The binder, an antibody Fv, covers a surface of strands and loops on a MoaD/ThiS family protein from Sphingomonadaceae. Acidic side chains lie there beside a hydrophobic patch, with a lysine and an arginine nearby.

Target sequence: MTEVQIELCGRLADQLGRQISAVVPDRGLAVEGLLATLSTTFPPLEVPIASGRIKVCVNDEIVSQDYVVQPQDEVALFPPVSGG

Starting design: VH: QVQLVQSGGEVKKPGASVKVSCKASGYTFTDHRISWVRQAPGQGLEWMGWINPNRGNTNYEQKFQGRVTMTTDTSTGTAYMELRSLTSDDTAVYYCARAAYFEGYDFINRTMDVWGQGTTVTVSS VL: DIQLTQSPDSLAVSLGERATINCKSSQSLYQSDFGKNLLAWYQQKPGQPPKLLIYWASTRLSGVPDRFSGSGSGTDFTLTISSLQAEDVAVYYCQQSLRRSKTFGGGTKVDIK

Backbone model:
């Protein structure tokens, strides 16, 4: 199990700070599983995650729920941009 | 005042290595990635990769994979770039640059808002 | 990899006149989940490092004069200097940050006519 630093963007950072952490198995954890863990650990993320409004960026690319996050990956979360 | 100050110019022979330093000041060093960009004489800009000082992890441009090593010393706020197996094609000015953090976003938007003054590396026989 | 092609390679513009620099990308730079075009513009004066002017295609960095503006979307982008000043003599570069591999355009040299 390795601690992964997760960058928060936009108003998520206003609520929780620029970085949070989660523990990821050495073999990896799918984004869906990571989001479930974060939803239970950080209450401000529960509604955004449940509504599908959180996007996950890994190593500078937005990824799907099936992507397997590795311990050394750079992970960022951001809310959808309202004026896009 | 955010500032990046680089080490002085160097002259190297083919096959040698060079290590360029980049001392950051005026901000929290671990909050921003550091990119390295080079510019051969009379040429454009070439991105080499970045390092995240928070964890020490890196992302190298494929062309440099295996020849470049980027590191940081968080106690001094200093980033380093080492390029090995130099050839005359590596003659360039090497810049360090801080990744921007715009409106709370710096994930995939890796623009460079503060640059070092550059370090000239000359590779000649 | 994403290729960025700038045009023209160089231009000469009279003081106070409009300078227009184009950047064309081999792929769309629009990121739909973010709602932005991930294209930046840099200015590099002789003997100096590059300086960031514009990010997200059209957002001017604080402290950059109003005469600089960016426009365009998708694959076609433009940097405009509405009234060229003497201190604007430089090479201008576009840069994409959509992919892991960051690339720059070849540069456009702007001179006084």
């Amino acid at each position: 199990m390795t601690e992964v630093q997760i960058e928060l963007c936009g108003r998520l950072a206003d609520q929780l700070g620029r970085q949070i952490s989660a523990v990821v198995p050495d073999r990896g954890l799918a984004v869906e599983g990571l989001l479930a863990t974060l939803s239970t650990t950080f209450p401000p993320l529960e509604v955004p995650i449940a509504s599908g409004r959180i996007k996950v960026c890994v190593n500078d690319e937005i990824v799907s729920q099936d992507y397997v996050v590795q311990p050394q990956d750079e992970v960022a979360l951001f809310p959808p941009v309202s004026g896009g | 005042q955010v500032q990046l100050v680089q080490s002085g110019g160097e002259v190297k022979k083919p096959g040698a290595s060079v290590k360029v330093s980049c001392k950051a000041s005026g901000y929290t060093f671990t909050d921003h990635r550091i990119s390295w960009v080079r510019q051969a004489p009379g040429q454009g800009l070439e991105w080499m990769g970045w390092i995240n000082p928070n964890r020490g992890n890196t992302n190298y441009e494929q062309k440099f994979q295996g020849r470049v090593t980027m590191t940081t010393d968080t106690s001094t706020g200093t980033a380093y770039m080492e390029l090995r197996s130099l050839t005359s094609d590596d003659t360039a000015v090497y810049y360090c640059a801080r990744a921007a953090y715009f409106e709370g976003y710096d994930f995939i938007n890796r623009t460079m808002d503060v640059w070092g003054q550059g370090t000239t590396v000359t590779v000649s026989s | 990899d994403i290729q960025l092609t700038q045009s023209p390679d160089s231009l000469a513009v009279s003081l106070g006149e409009r300078a227009t620099i184009n950047c064309k990308s081999s792929q769309s730079l629009y990121q739909s989940d973010f709602g932005k075009n991930l294209l930046a513009w840099y200015q590099q004066k002789p003997g100096q490092p590059p300086k960031l002017l514009i990010y997200w295609a059209s957002t001017r960095l604080s402290g950059v004069p109003d005469r600089f503006s960016g426009s365009g979307s998708g694959t076609d982008f433009t940097l405009t200097i509405s009234s060229l000043q003497a201190e604007d003599v430089a090479v201008y570069y576009c840069q994409q940050s959509l992919r892991r591999s960051k690339t720059f355009g070849g540069g456009t040299k702007v001179d006084i006519k």

Binder residues are marked HC (heavy chain) or LC (light chain), and unmarked residues belong to the target. Numbering is sequential along each chain. All structures and effects on binding come from computer prediction, not from laboratory tests. Each design is made from, and compared with, the working design, the best one so far.

## Design 1

What is the predicted binding consequence of HC Tyr101Phe + LC Arg100Glu?

Decline. Beforehand, HC Tyr101 rests against target Arg18, and LC Arg100 against Glu61. The variant cannot be placed reliably, so its contacts are unknown. A glutamate beside Glu61 may be repelled, but the mutations are not tested separately. The starting design stays.

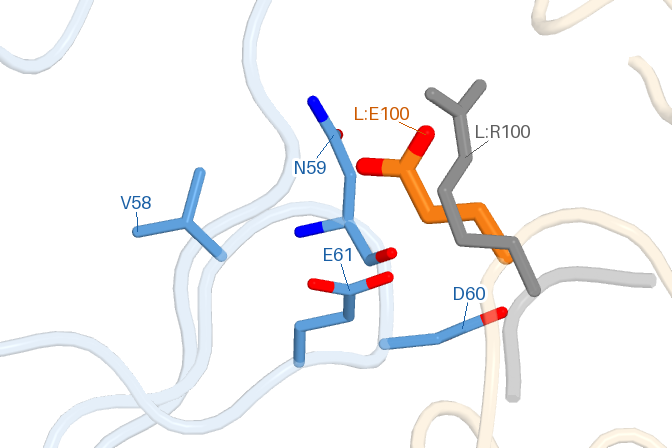
LC Arg100Glu is shown near target Asn59, Asp60 and Glu61, with the old side chain gray, the new one orange and target residues blue. Throughout, dashed lines are the polar contacts of just the one model drawn; the description keeps to bonds found in a majority of the models.

## Design 2

Briefly, what does HC Arg55Glu + LC Arg99Gly do to binding?

It is predicted to impair it. HC Arg55 touches target Gln5 and hydrogen-bonds to the Asp73 backbone, while LC Arg99 grazes Glu61. No dependable pose emerges afterward, though removing two positive charges and adding a negative one plausibly suits this acidic surface poorly. Neither mutation is kept.

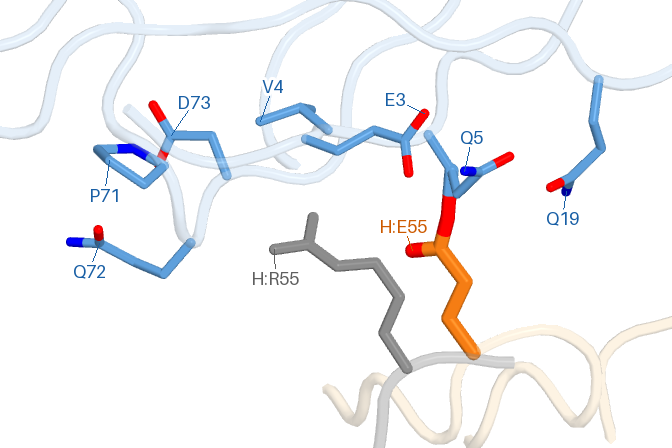
HC Arg55Glu is shown near target Gln5, Pro71 and Asp73.

## Design 3

Is HC Asn109Arg + HC Thr111His likely to gain or lose affinity?

It is expected to gain, and becomes the working design. Both positions lie in the third HC binding loop, and neither holds a steady target contact before or after, so the benefit may be indirect. Elsewhere, LC Arg99 gains a salt bridge to Glu61, LC Phe34 replaces LC Gln31 against Ile62, and HC Asn57 bonds to the Gln72 backbone.

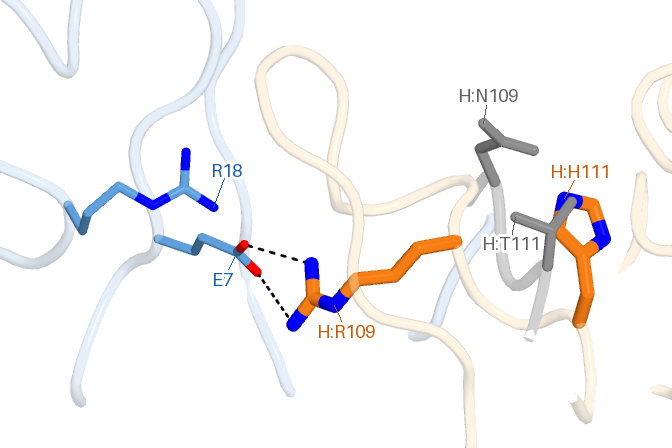
HC Asn109Arg + HC Thr111His is shown with target Glu7 and Arg18.

## Design 4

After HC Arg33Pro + LC Gln31Thr, does the binder attach better?

No, it is predicted to attach far less well, and both are dropped. HC Arg33, in the first HC loop, forms salt bridges with Asp60 and Glu74, whereas LC Gln31 only brushes Ile62. The new pose is uncertain, but proline cannot make those bridges, making it the likelier cause.

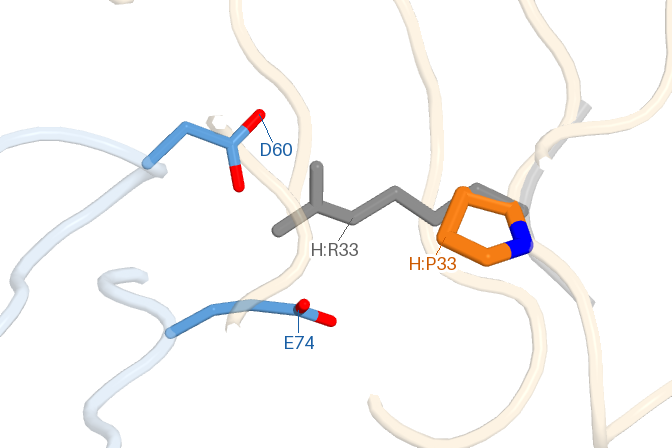
HC Arg33Pro is shown with target Asp60 and Glu74, the variant laid onto the earlier design's pose.

## Design 5

What verdict describes the modelled effect of LC Arg100Ser on binding?

Improvement. In the third LC loop, serine keeps arginine's contact with target Asn59 and its backbone hydrogen bond to Glu61, while LC Gln31 regains Ile62. The long side chain seems unnecessary, and a small one may let its neighbors settle. Serine is carried forward.

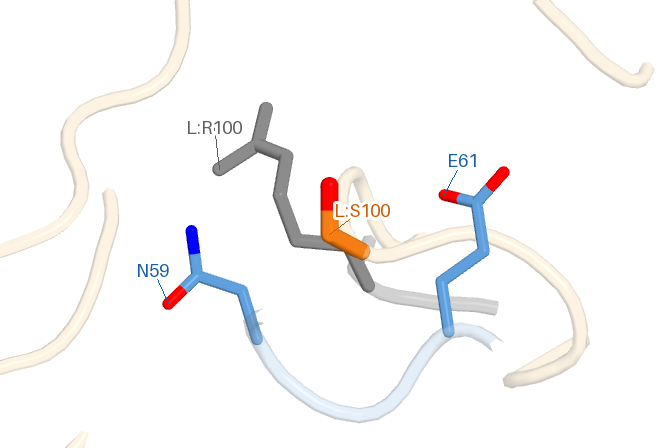
LC Arg100Ser is shown beside target Asn59 and Glu61.

## Design 6

In brief, how does HC Arg55Ser + HC Ala100Thr + LC Arg99Lys affect binding?

It impairs predicted binding, so the working design stands. HC position 55 trades hydrogen bonds to the Pro71 and Asp73 backbones for one to Glu74. LC Lys99 preserves the Glu61 salt bridge, and HC position 100 has no steady contact either way. Losing arginine's reach to those backbones is a plausible cause.

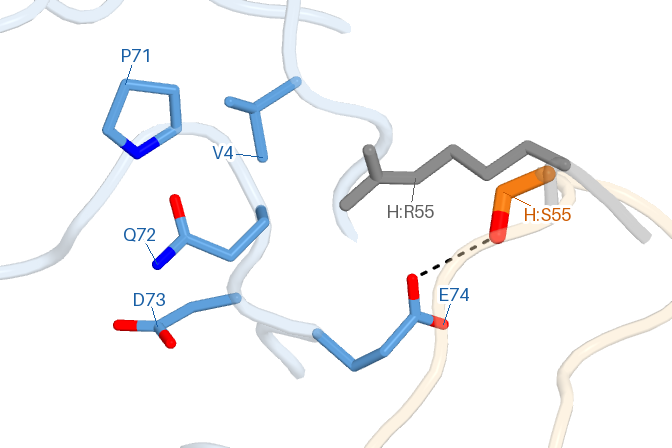
HC Arg55Ser is shown near target Pro71, Asp73 and Glu74.

## Design 7

Should affinity rise or fall with HC Ala100Thr + HC Ile108Pro + LC Asp33Trp?

It is predicted to rise, and all three are kept. HC Pro108 settles against hydrophobic Cys57 and Phe78, where the working design's isoleucine has no steady contact. In the first LC loop, LC Trp33 gives up a salt bridge to Lys55 but spreads over Arg53, Ile54, Lys55, Ile62, Pro79 and Pro80, hydrogen-bonding to the Pro79 backbone. HC Thr100 makes no lasting contact. Added burial may help, but no single mutation can take the credit.

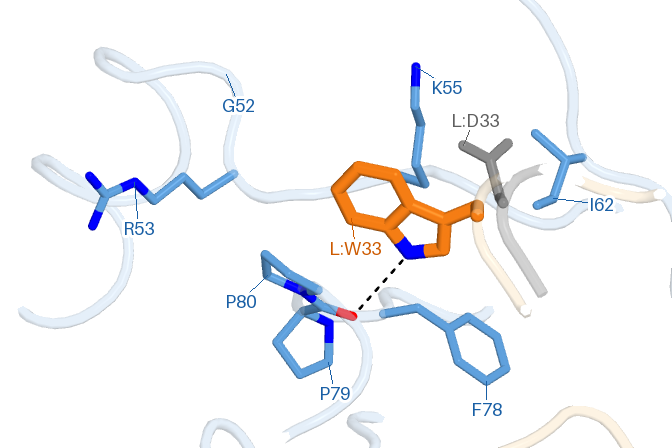
LC Asp33Trp is shown among target Arg53, Lys55, Ile62, Pro79 and Pro80.

## Design 8

Does HC Arg110Trp make the binder attach better than before?

No, modelled attachment is weaker, and arginine stays. In the third HC loop, it lies against Asp60. Tryptophan keeps that contact, adds a hydrogen bond there and reaches Cys57 and Phe78. Positive charge near acidic residues may be worth more than the extra packing.

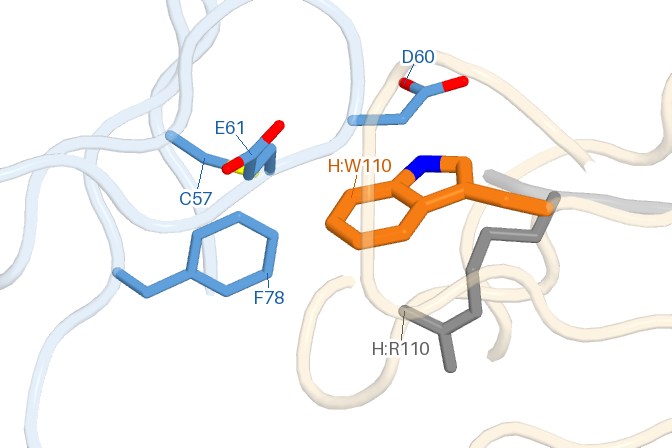
HC Arg110Trp is shown with target Cys57, Asp60 and Phe78.

## Design 9

What is predicted for binding after HC Tyr101Leu + LC Trp33Asp + LC Ser97Leu?

Decline. HC Tyr101 lightly touches Glu7 and Arg18, and LC Ser97 grazes Asp60, but neither leucine holds a contact. LC Asp33 exchanges tryptophan's broad footprint for the Lys55 salt bridge. HC Trp50 also loses target Asn59. The cause is not isolated, and the set is discarded.

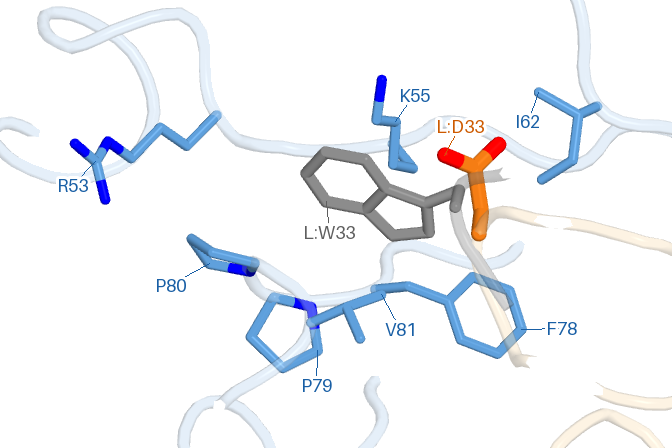
LC Trp33Asp is shown near target Lys55, Ile62, Pro79 and Pro80.

## Design 10

Briefly, what about HC Tyr101Thr + HC Arg109Tyr + LC Phe34Tyr and binding?

Predicted binding is greatly impaired, and none is kept. HC Thr101 has no steady contact, HC Tyr109 touches Ile62 instead of bridging to Glu7, and LC Tyr34 keeps Ile62 but shifts from Phe78 to Val81. HC Arg55 and HC Asn57 lose their bonds to the target backbone, suggesting a disturbance that spreads across the interface.

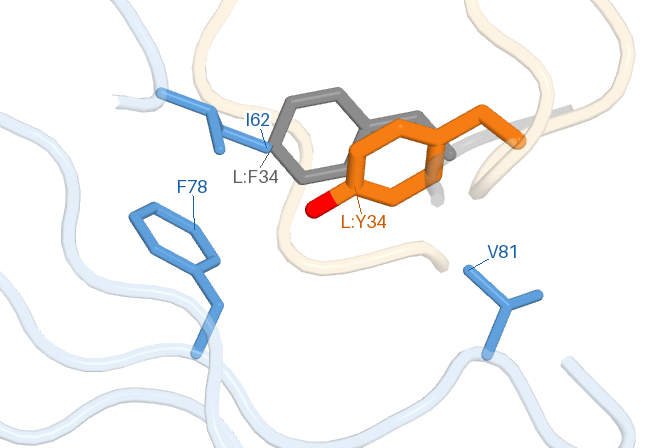
LC Phe34Tyr is shown with target Ile62, Phe78 and Val81.

## Design 11

Is HC Trp50Lys + LC Arg99Asn likely to gain or lose affinity?

It is expected to lose a great deal, so both are dropped. HC Trp50, in the second HC loop, lies against target Asn59 and Glu74. Lysine instead bridges to Asp60 and Glu74, while HC Arg33 loses Asp60 and picks up Glu7, and HC Arg55 loses its bonds to the target backbone. LC Asn99 touches Glu61 without a salt bridge. The lysine may compete for acids that already have a partner.

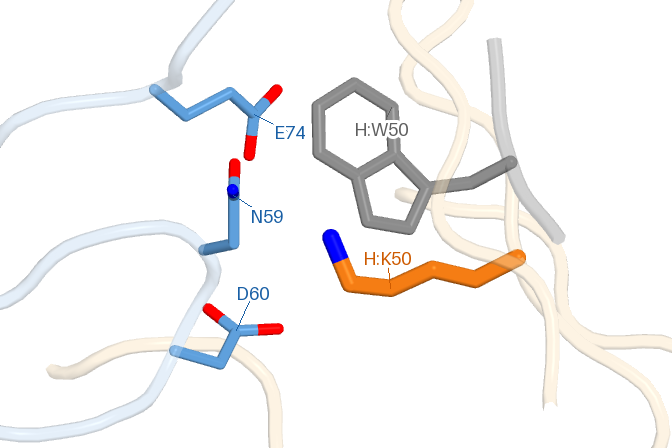
HC Trp50Lys is shown beside target Asn59, Asp60 and Glu74.

## Design 12

Would you say the binder attaches better after HC Arg109Asn?

No, it is predicted to attach about as before. In the working design, HC Arg109 bridges to Glu7 but sits near positively charged Arg18. Asparagine has neither interaction, so the lost attraction and repulsion may cancel. Arginine stays.

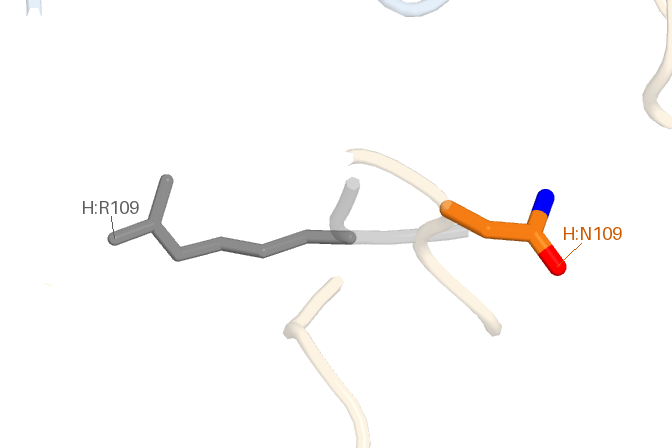
HC Arg109Asn is shown with the old binder laid onto the new pose and no target residue close enough to draw.

## Design 13

Which verdict describes the computed binding effect of HC Tyr105Ser?

None. This tyrosine in the third HC loop leans on Cys9 and Gly10, whereas serine has no steady contact. Either that packing contributes little, or a new hydrogen bond from HC Arg109 to the Asp60 backbone compensates. Tyrosine is retained.

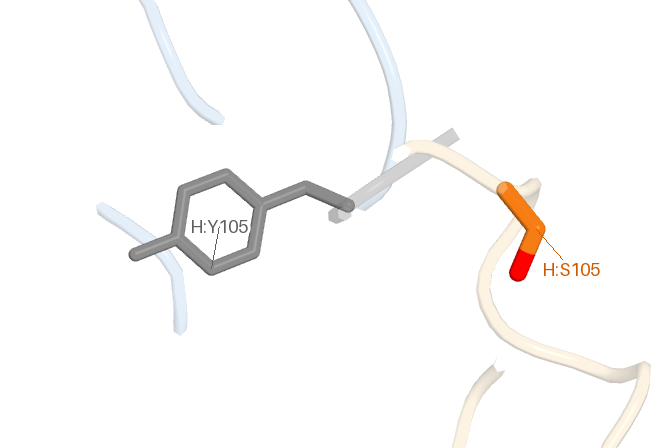
HC Tyr105Ser is shown with the old binder laid onto the new pose and no target residue within drawing range.

## Design 14

In short, what does LC Phe34Ile do to binding?

It has essentially no predicted effect. Phenylalanine covers Ile62 and Phe78, while isoleucine covers Phe78 and Val81. The patch appears to accept either hydrophobic shape, and the working design is unchanged.

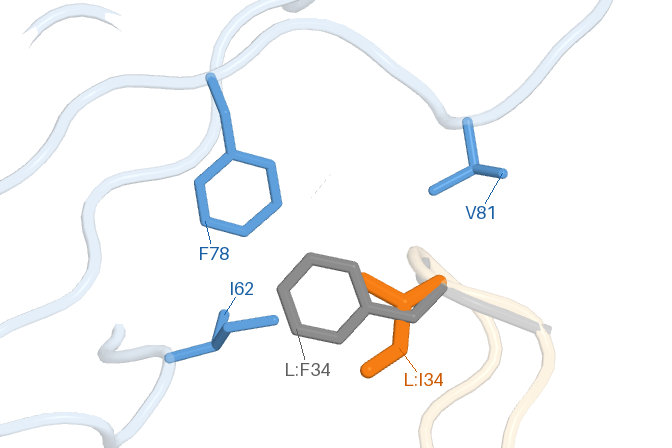
LC Phe34Ile is shown against target Ile62, Phe78 and Val81.

## Design 15

Is affinity likely to rise or fall with LC Trp33Asp + LC Phe34Ile?

Likely neither, as predicted affinity holds. LC Asp33 swaps broad packing for the Lys55 salt bridge, LC Ile34 keeps only Phe78, and HC Arg110 gains a bridge to Glu7. Since LC Phe34Ile alone is also neutral, aspartate seems about as useful here as tryptophan. Neither mutation is adopted.

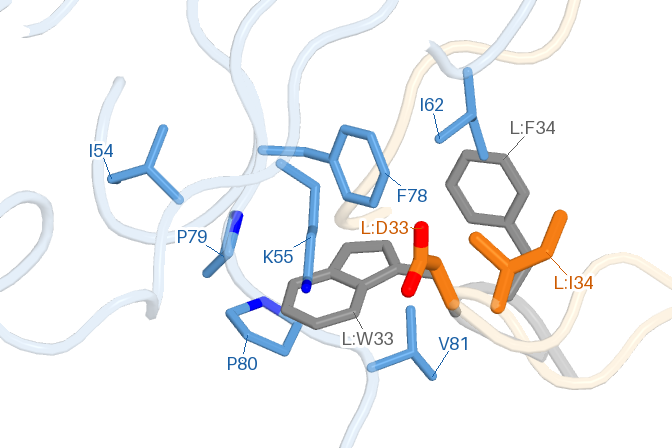
LC Trp33Asp + LC Phe34Ile is shown with target Lys55, Ile62, Phe78 and Val81.

## Design 16

After HC Phe102Ile + LC Trp33Asp + LC Ser97Leu, does the binder attach better?

Yes, it is predicted to attach far better, and all three are kept. LC Asp33 gives up tryptophan's contacts with Arg53, Ile54 and Pro79, but bridges to Lys55, touches Ile62, Phe78 and Pro80, and forms a backbone-to-backbone hydrogen bond with Val81. HC Pro108 extends to Cys9 and Ala76.

Neither HC Phe102 nor its replacement has a steady contact, and LC Leu97 loses serine's faint touch on Asp60, so contacts do not explain their role. Design 9 shares both LC mutations, which suggests that changing HC Phe102, keeping HC Tyr101, or both makes the difference.

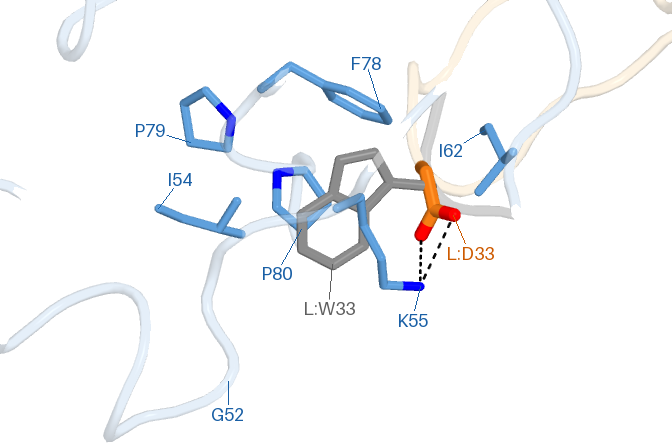
LC Trp33Asp is shown among target Lys55, Ile62, Phe78 and Pro80.

## What the target wants

Design 16 is the best overall, with predicted binding far better than at the start. It carries HC Ala100Thr + HC Phe102Ile + HC Ile108Pro + HC Asn109Arg + HC Thr111His + LC Ser97Leu + LC Arg100Ser.

Final design: VH: QVQLVQSGGEVKKPGASVKVSCKASGYTFTDHRISWVRQAPGQGLEWMGWINPNRGNTNYEQKFQGRVTMTTDTSTGTAYMELRSLTSDDTAVYYCARATYIEGYDFPRRHMDVWGQGTTVTVSS VL: DIQLTQSPDSLAVSLGERATINCKSSQSLYQSDFGKNLLAWYQQKPGQPPKLLIYWASTRLSGVPDRFSGSGSGTDFTLTISSLQAEDVAVYYCQQLLRSSKTFGGGTKVDIK

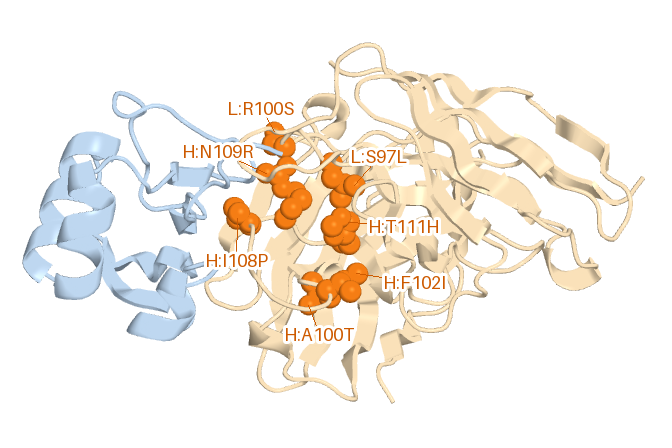
The whole final complex is shown with the target pale blue, the binder pale orange and side chains that differ from the start as orange spheres.

The predictions favor positive side chains facing the target's acids: HC Arg33 at Asp60 and Glu74, HC Arg110 at Glu7, LC Arg99 at Glu61 and LC Lys102 at Asp60. They also favor a long hydrogen-bond donor at HC position 55, aromatic HC Trp50 and HC Tyr101, and small, polar LC Ser100. Around target Phe78, they favor nonpolar side chains, with HC Pro108 and either phenylalanine or isoleucine at LC position 34, while LC Asp33 pairs with Lys55.

They argue against acids facing the acidic loops, removing the arginines at HC positions 33, 55 and 110, and lysine in place of HC Trp50, although most of that evidence comes from combined mutations. A bulkier side chain with more contacts does not by itself improve predicted binding.